# Designing a minibinder against ForF

Target, the ForF protein from Sulfurihydrogenibium (possibly one domain of it): MELKEKLQKVQEKLENANINPDIDLEFFFFDENSNPLTKPYILVKYYPTETDVRESKIELSQSLLNEDVDNIVGFITFQIENFESEIDSVEFGGE

Starting design, an 83-residue minibinder: SAEEARLAAQRAIDGIRELRGLVTDPTKKELLARLEREVIAGEFKPQSPFTKEVRAAFRGEYREEFDRLWPLLNDAKNKRAAQ

Predicted complex (target, then binder):
Amino acid sequence: MELKEKLQKVQEKLENANINPDIDLEFFFFDENSNPLTKPYILVKYYPTETDVRESKIELSQSLLNEDVDNIVGFITFQIENFESEIDSVEFGGE
Amino acid sequence: SAEEARLAAQRAIDGIRELRGLVTDPTKKELLARLEREVIAGEFKPQSPFTKEVRAAFRGEYREEFDRLWPLLNDAKNKRAAQ
Repeated sequence: MELKEKLQKVQEKLENANINPDIDLEFFFFDENSNPLTKPYILVKYYPTETDVRESKIELSQSLLNEDVDNIVGFITFQIENFESEIDSVEFGGE
Repeated sequence: SAEEARLAAQRAIDGIRELRGLVTDPTKKELLARLEREVIAGEFKPQSPFTKEVRAAFRGEYREEFDRLWPLLNDAKNKRAAQ
């Protein structure tokens, strides 16, 4: 599978994933000519409150990009869940 | 099944209408009206630019109500995709 097609499928699956409504994903996979970026990544924005935003960058390493689409999506989903859990623990876990 | 997809869509539509009935801000009411149209048309996408705008609009007032609606929206999407 060509890298462009793989990244398109990864993005489509994540855009349709049932992810926490307070998490916004921004995809940085392609340049202005629709060519894959050398270092594609996802910016994850978590809003634990209306005005509070926490951001994390999930970079897609070359070794990860060699995995199939479902494995790449699973890794990204896992990283999103870890990020959300980490932020929730800081907000409430010190109690 | 087609019946499961229809029922899931109806539950989502009912939830949208219930929340729209609580909301007084006309801009937020219009967001919910468009969200309903997207569910009816099978066009709902959780991370679309429009849906991000809806989620942002309900991160303060009515956040709990919107959070309860969210799984109904996704169920409608998933059941339709299974057709």

The site on ForF runs from a helix (E12 to N16) through a loop (A17 to D22) into a strand (I23 to E26), and includes a second loop (Y47 to E50). The binder faces it with helices 3 and 4 and the loop before helix 3. Nothing here was measured: every structure and outcome comes from a structure prediction model. Each round mutates the best design so far and is compared with it.

## The arginines of helices 3 and 4

Binder R59, on helix 3, forms salt bridges with target D22 and D24, hydrogen-bonds to the P21 backbone and lies against Y47 and E50. What does R59L do in round 1?

It is predicted to weaken binding greatly, and the binder can no longer be placed reliably. Leucine offers neither charge nor a side-chain hydrogen bond, which probably leaves the aspartates poorly compensated.

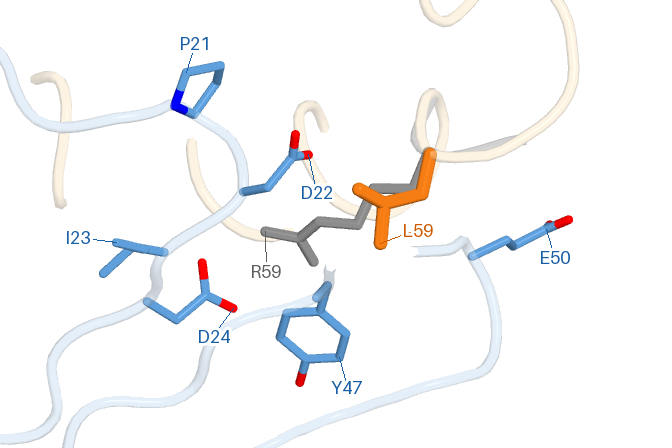
R59L laid onto the earlier pose near target P21, D22 and D24, with the old side chain gray, the new one orange and target residues blue. In every panel, a dashed line is a polar contact in that particular model; the description keeps to bonds found in a majority of the models.

Round 2 combines P46A, R59K, R63V and K77E. Besides R59, these replace the loop proline resting on target N16 and two helix 4 residues: R63, which pairs with target D22 and bonds to the Y47 and P48 backbone, and K77, which bonds to the N16 backbone. How does the set fare?

It comes out far behind in the prediction, with no trustworthy pose. Lysine keeps the charge at 59 but lacks arginine's broad hydrogen-bonding head, though any of the mutations could be responsible.

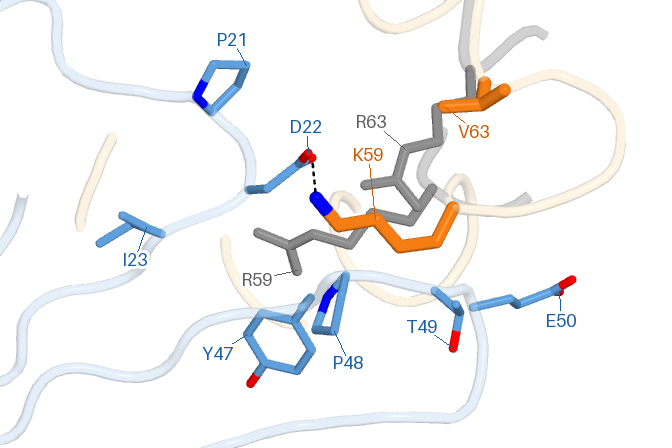
R59K and R63V near target D22, Y47 and P48.

Round 3 tries P46E, R55I, R59Q and N74T. Alongside P46 and R59, it changes helix 3's R55, which pairs with target D24 and bonds to the P21 and I23 backbone, and helix 4's N74, which sits against target N18. What follows?

A large predicted loss, with the binding mode uncertain. Removing two positive charges from an acidic patch is a plausible cause, but the mutations cannot be separated.

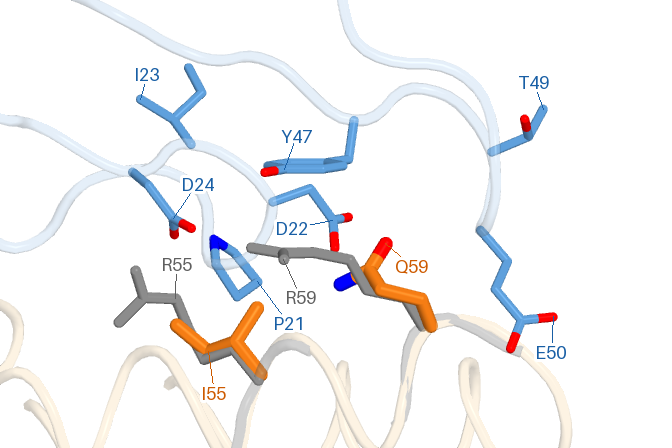
R59Q and R55I laid onto the earlier pose near target P21, D22 and D24.

Binder R63 links target D22 to the backbone of the target's second loop. What happens with R63A alone in round 4?

The variant is far inferior by the score and has no dependable pose. Alanine is probably too short to span the two target loops, and it cannot pair with D22. The starting design remains the best design so far.

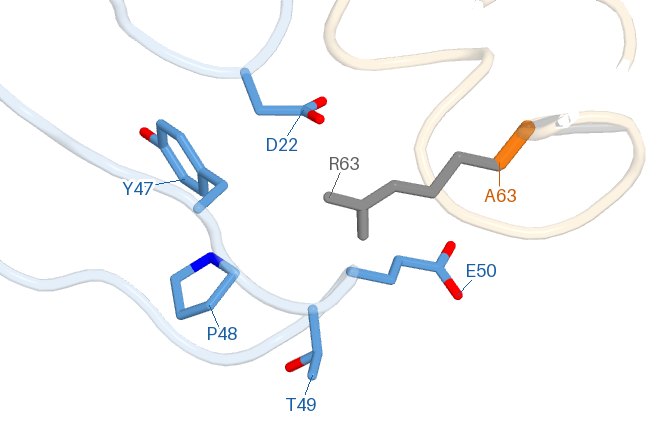
R63A laid onto the earlier pose near target D22, Y47 and P48.

## Helix 2 and helix 4

Binder T27, on helix 2, has no lasting contact with ForF. What is the effect of T27V in round 5?

The prediction is essentially unchanged, and the mutation is not kept. Valine makes no steady contact either, as might be expected of a similarly sized replacement away from the site.

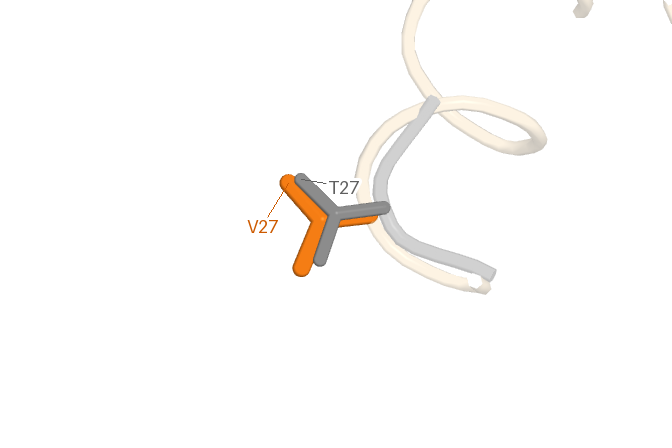
T27V, with no target residue close enough to draw.

Binder D67, on helix 4, sits close to target D22, which carries the same charge. How does D67R fare in round 6?

It is predicted to strengthen binding and becomes the best design so far. R67 forms a salt bridge with target D22, hydrogen-bonds to N20 and rests on P21, while binder N74 gains a hydrogen bond to target N18. The likely reason is that repulsion has become attraction, through a side chain long enough to reach neighboring residues too.

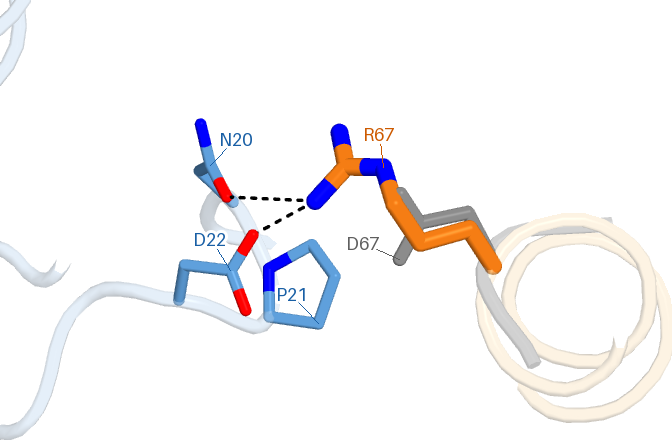
D67R beside target N20, P21 and D22.

## The binder's loop and helix 3

Round 7 makes Q47P, R55L, R59D and F66P. Binder Q47, in the loop, bonds backbone to backbone with target E15 and also bonds to the I23 and L25 backbone. R55 and R59 hold the target's aspartates, and F66, on helix 4, grazes target P21. What is the result?

The variant falls far behind in the prediction, and its placement is unreliable. Several causes are plausible: proline has no backbone NH to donate at 47, it can distort the helix at 66, and D59 would face like charges.

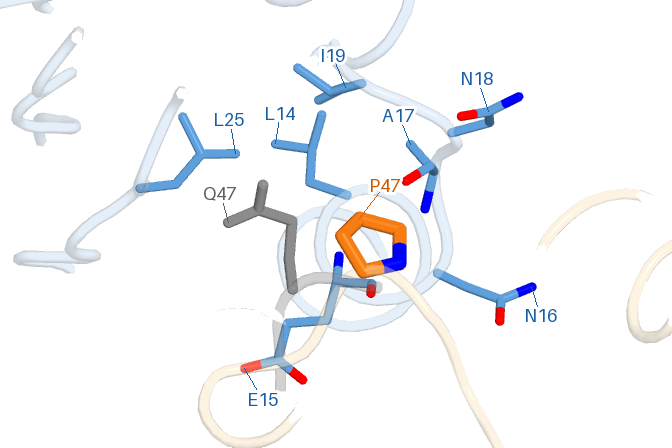
Q47P laid onto the earlier pose near target E15, N16 and L25.

Binder K52, on helix 3, lies against target D24 and bonds to the L25 backbone. Round 8 changes it along with the N16-facing proline and both aspartate-pairing arginines of that helix. How do P46L, K52M, R55H and R59F do?

Together they bring a large predicted loss, and no convincing complex forms. The replacements are bulky but largely uncharged, probably a poor match for carboxylates and exposed backbone oxygens.

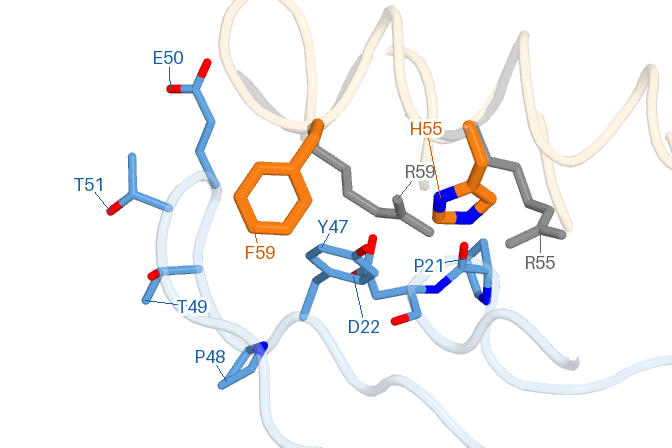
R59F and R55H laid onto the earlier pose near target P21, D22 and Y47.

## Around the target's helix and first loop

Binder K77 hydrogen-bonds to the backbone of target N16. What does K77F do in round 9?

It is predicted to weaken binding sharply. F77 leans on N16 without the hydrogen bond. Binder P46 also loses its contact with N16, and Q47 loses its bonds to the backbone of target E15 and I23. The ring may be displacing the binder's loop from this polar helix end.

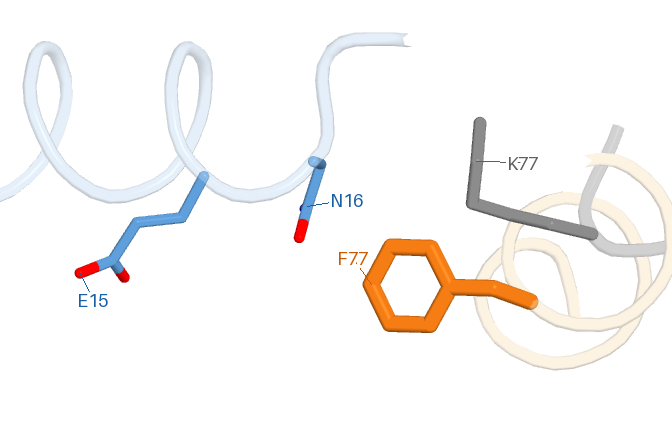
K77F beside target E15 and N16.

Binder K45, in the loop, only brushes target E12, E15 and N16. What comes of K45E in round 10?

The variant is inferior by the score. E45 makes no steady contact, and P46 and Q47 lose the same contacts as in round 9, although binder F66 settles onto target P21. Repulsion from the target's glutamates probably pushes the loop away, so charge can matter even where contact is light.

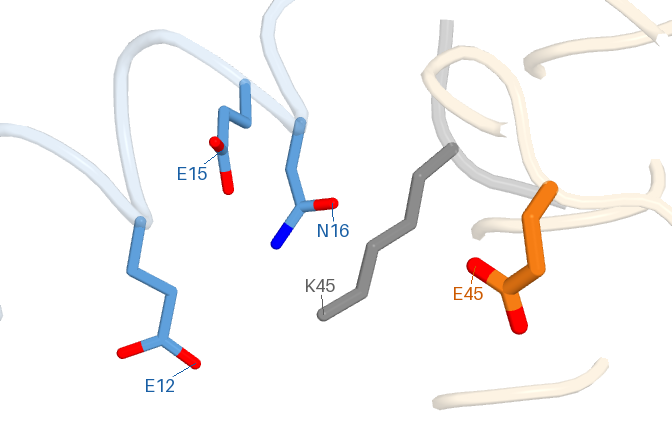
K45E near target E12, E15 and N16.

Binder W70, on helix 4, covers target P21 and hydrogen-bonds to N18 and the I19 backbone. How does W70L compare in round 11?

It comes out behind in the prediction. Leucine still touches P21 but cannot make those bonds. Binder K77 gains a bond to target N18, yet R55 loses its bonds to the P21 and I23 backbone, and R59 its bond to P21. The large indole may help hold the target's loop in register with these arginines.

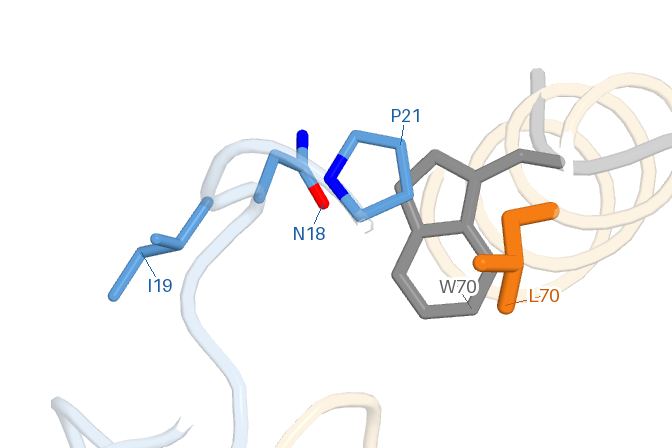
W70L beside target N18, I19 and P21.

Round 12 tries K45H, Q47M, R63Q and K77Q. The old residues respectively skim the target's helix, bond to its backbone at E15, I23 and L25, bridge D22 to its second loop, and bond to N16. What is the outcome?

A predicted loss. H45 rests on target E15, and M47 lies against E15 and L25 without the glutamine's hydrogen bonds. Q63 bonds to target D22 and the P48 backbone but forms no salt bridge, and Q77 hardly reaches N16. Binder P46 and K52 lose their contacts, while F66 gains one with target P21. Weaker polar anchoring probably explains the result, though no single mutation can be blamed.

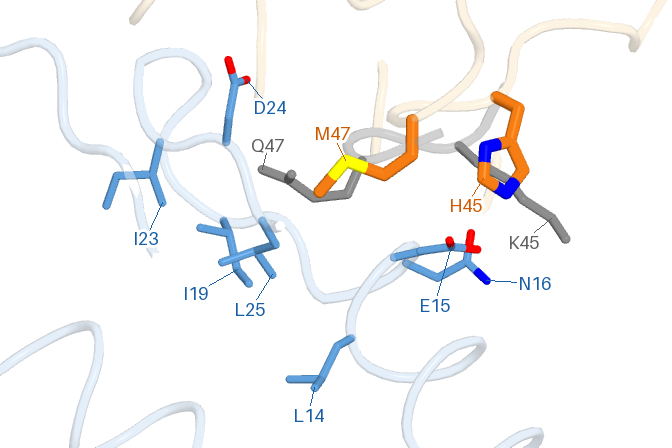
Q47M and K45H near target E15, I23 and L25.

## Across the binder's surface

Round 13 combines P46L, R59K, F66E and N74E, at positions that meet target N16, the aspartate pair, the edge of P21 and N18, respectively. How does it fare?

It is far inferior by the score, with no credible pose. Added glutamates near an acidic site may contribute, as may the exchange of arginine for lysine at 59.

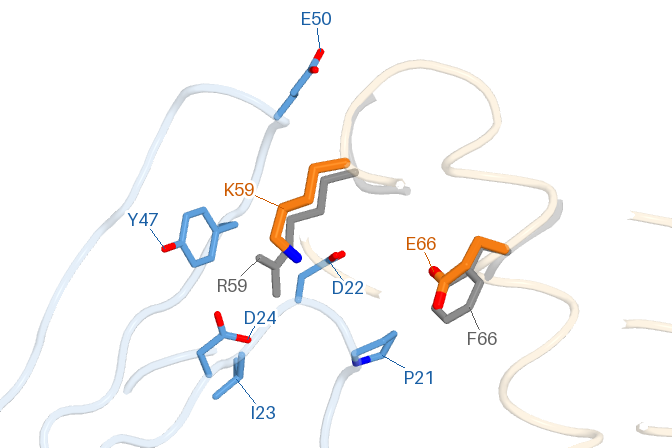
R59K and F66E laid onto the earlier pose near target P21, D22 and D24.

Round 14 makes T27V on helix 2 and P71D, N78H and A81K on helix 4. None of the old residues steadily touches ForF. What happens?

The variant comes out ahead in the prediction, and all four mutations are carried forward. The new residues make no steady contact either. Elsewhere, binder K45 gains a salt bridge with target E12, K52 trades its L25 backbone bond for a salt bridge with E26, and K77 shifts its bond from the N16 backbone to the side chain. Removing a proline may let helix 4 settle differently, but the effect appears indirect and no mutation can be credited alone. T27V by itself made little difference earlier.

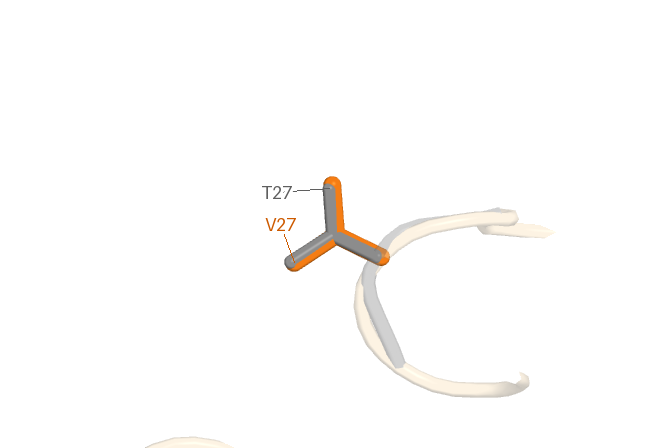
T27V, with no target residue near enough to be shown.

Round 15 tries Q47V, R59N, R63H and K77H, replacing the glutamine that bonds to the target's backbone, two arginines paired with target D22, and the lysine on N16. What do they do?

They are predicted to weaken binding greatly, leaving the pose unresolved. Each replacement is shorter and three remove a positive charge, so lost reach and charge are both likely contributors.

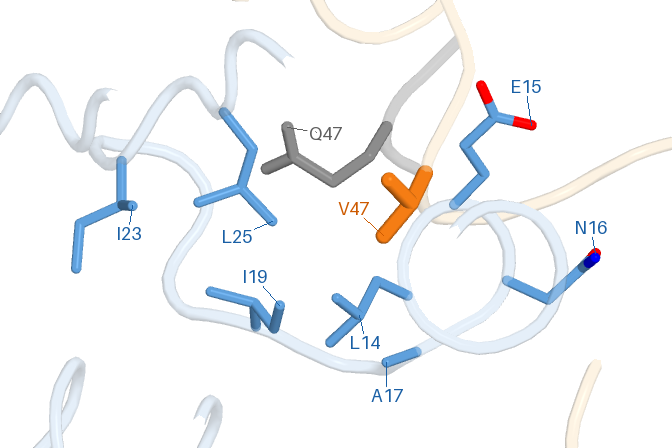
Q47V laid onto the earlier pose near target E15, I23 and L25.

Round 16 makes F44W, P46G, K52F and R67G. In the binder's loop, F44 grazes target N16 and P46 rests on N16 and A17. K52 meets target D24 and E26, and R67 engages N20, P21 and D22. How does this set compare?

It brings a large predicted loss. W44 still only grazes N16, and G46 bonds backbone to backbone with target E15. F52 stays against D24 without pairing with E26, and G67 has no steady contact. Binder K45 also loses its salt bridge with E12, and R59 no longer presses against D22. The lost charge pairs and the flexibility of glycine probably outweigh the new bond.

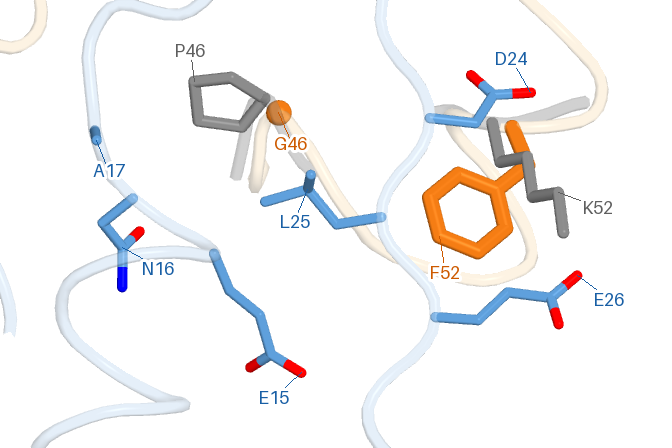
P46G and K52F near target E15, N16, D24 and E26.

## What ForF wants from a binder

The best design overall comes from round 14 and carries T27V, D67R, P71D, N78H and A81K. It is far superior to the start by the score, and its interface is predicted with confidence.

Final sequence: SAEEARLAAQRAIDGIRELRGLVTDPVKKELLARLEREVIAGEFKPQSPFTKEVRAAFRGEYREEFRRLWDLLNDAKHKRKAQ

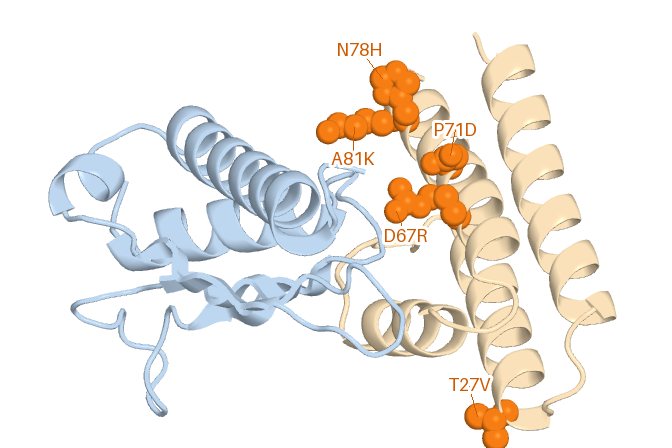
The whole final complex, with the target pale blue, the binder pale orange and side chains that differ from the start as orange spheres.

The predictions favor arginines at binder positions 55, 59, 63 and 67, surrounding target D22 and D24 and bonding to the neighboring loops. Single mutations support 59, 63 and 67, whereas 55 was only changed together with 59. Every variant lacking R59 lost its reliable pose, including those with lysine there.

Around this center, they favor tryptophan at binder position 70 over target P21, and lysines at 45 and 77, facing target E12 and N16. Binder P46 against N16, Q47 along the target's backbone, K52 by E26 and N74 by N18 complete the modelled interface, though none was tested alone. Positions without direct contact are also worth varying.

The predictions disfavor acidic side chains facing the target's carboxylates, and short or hydrophobic replacements for the long, hydrogen-bonding residues that reach them or the target's backbone.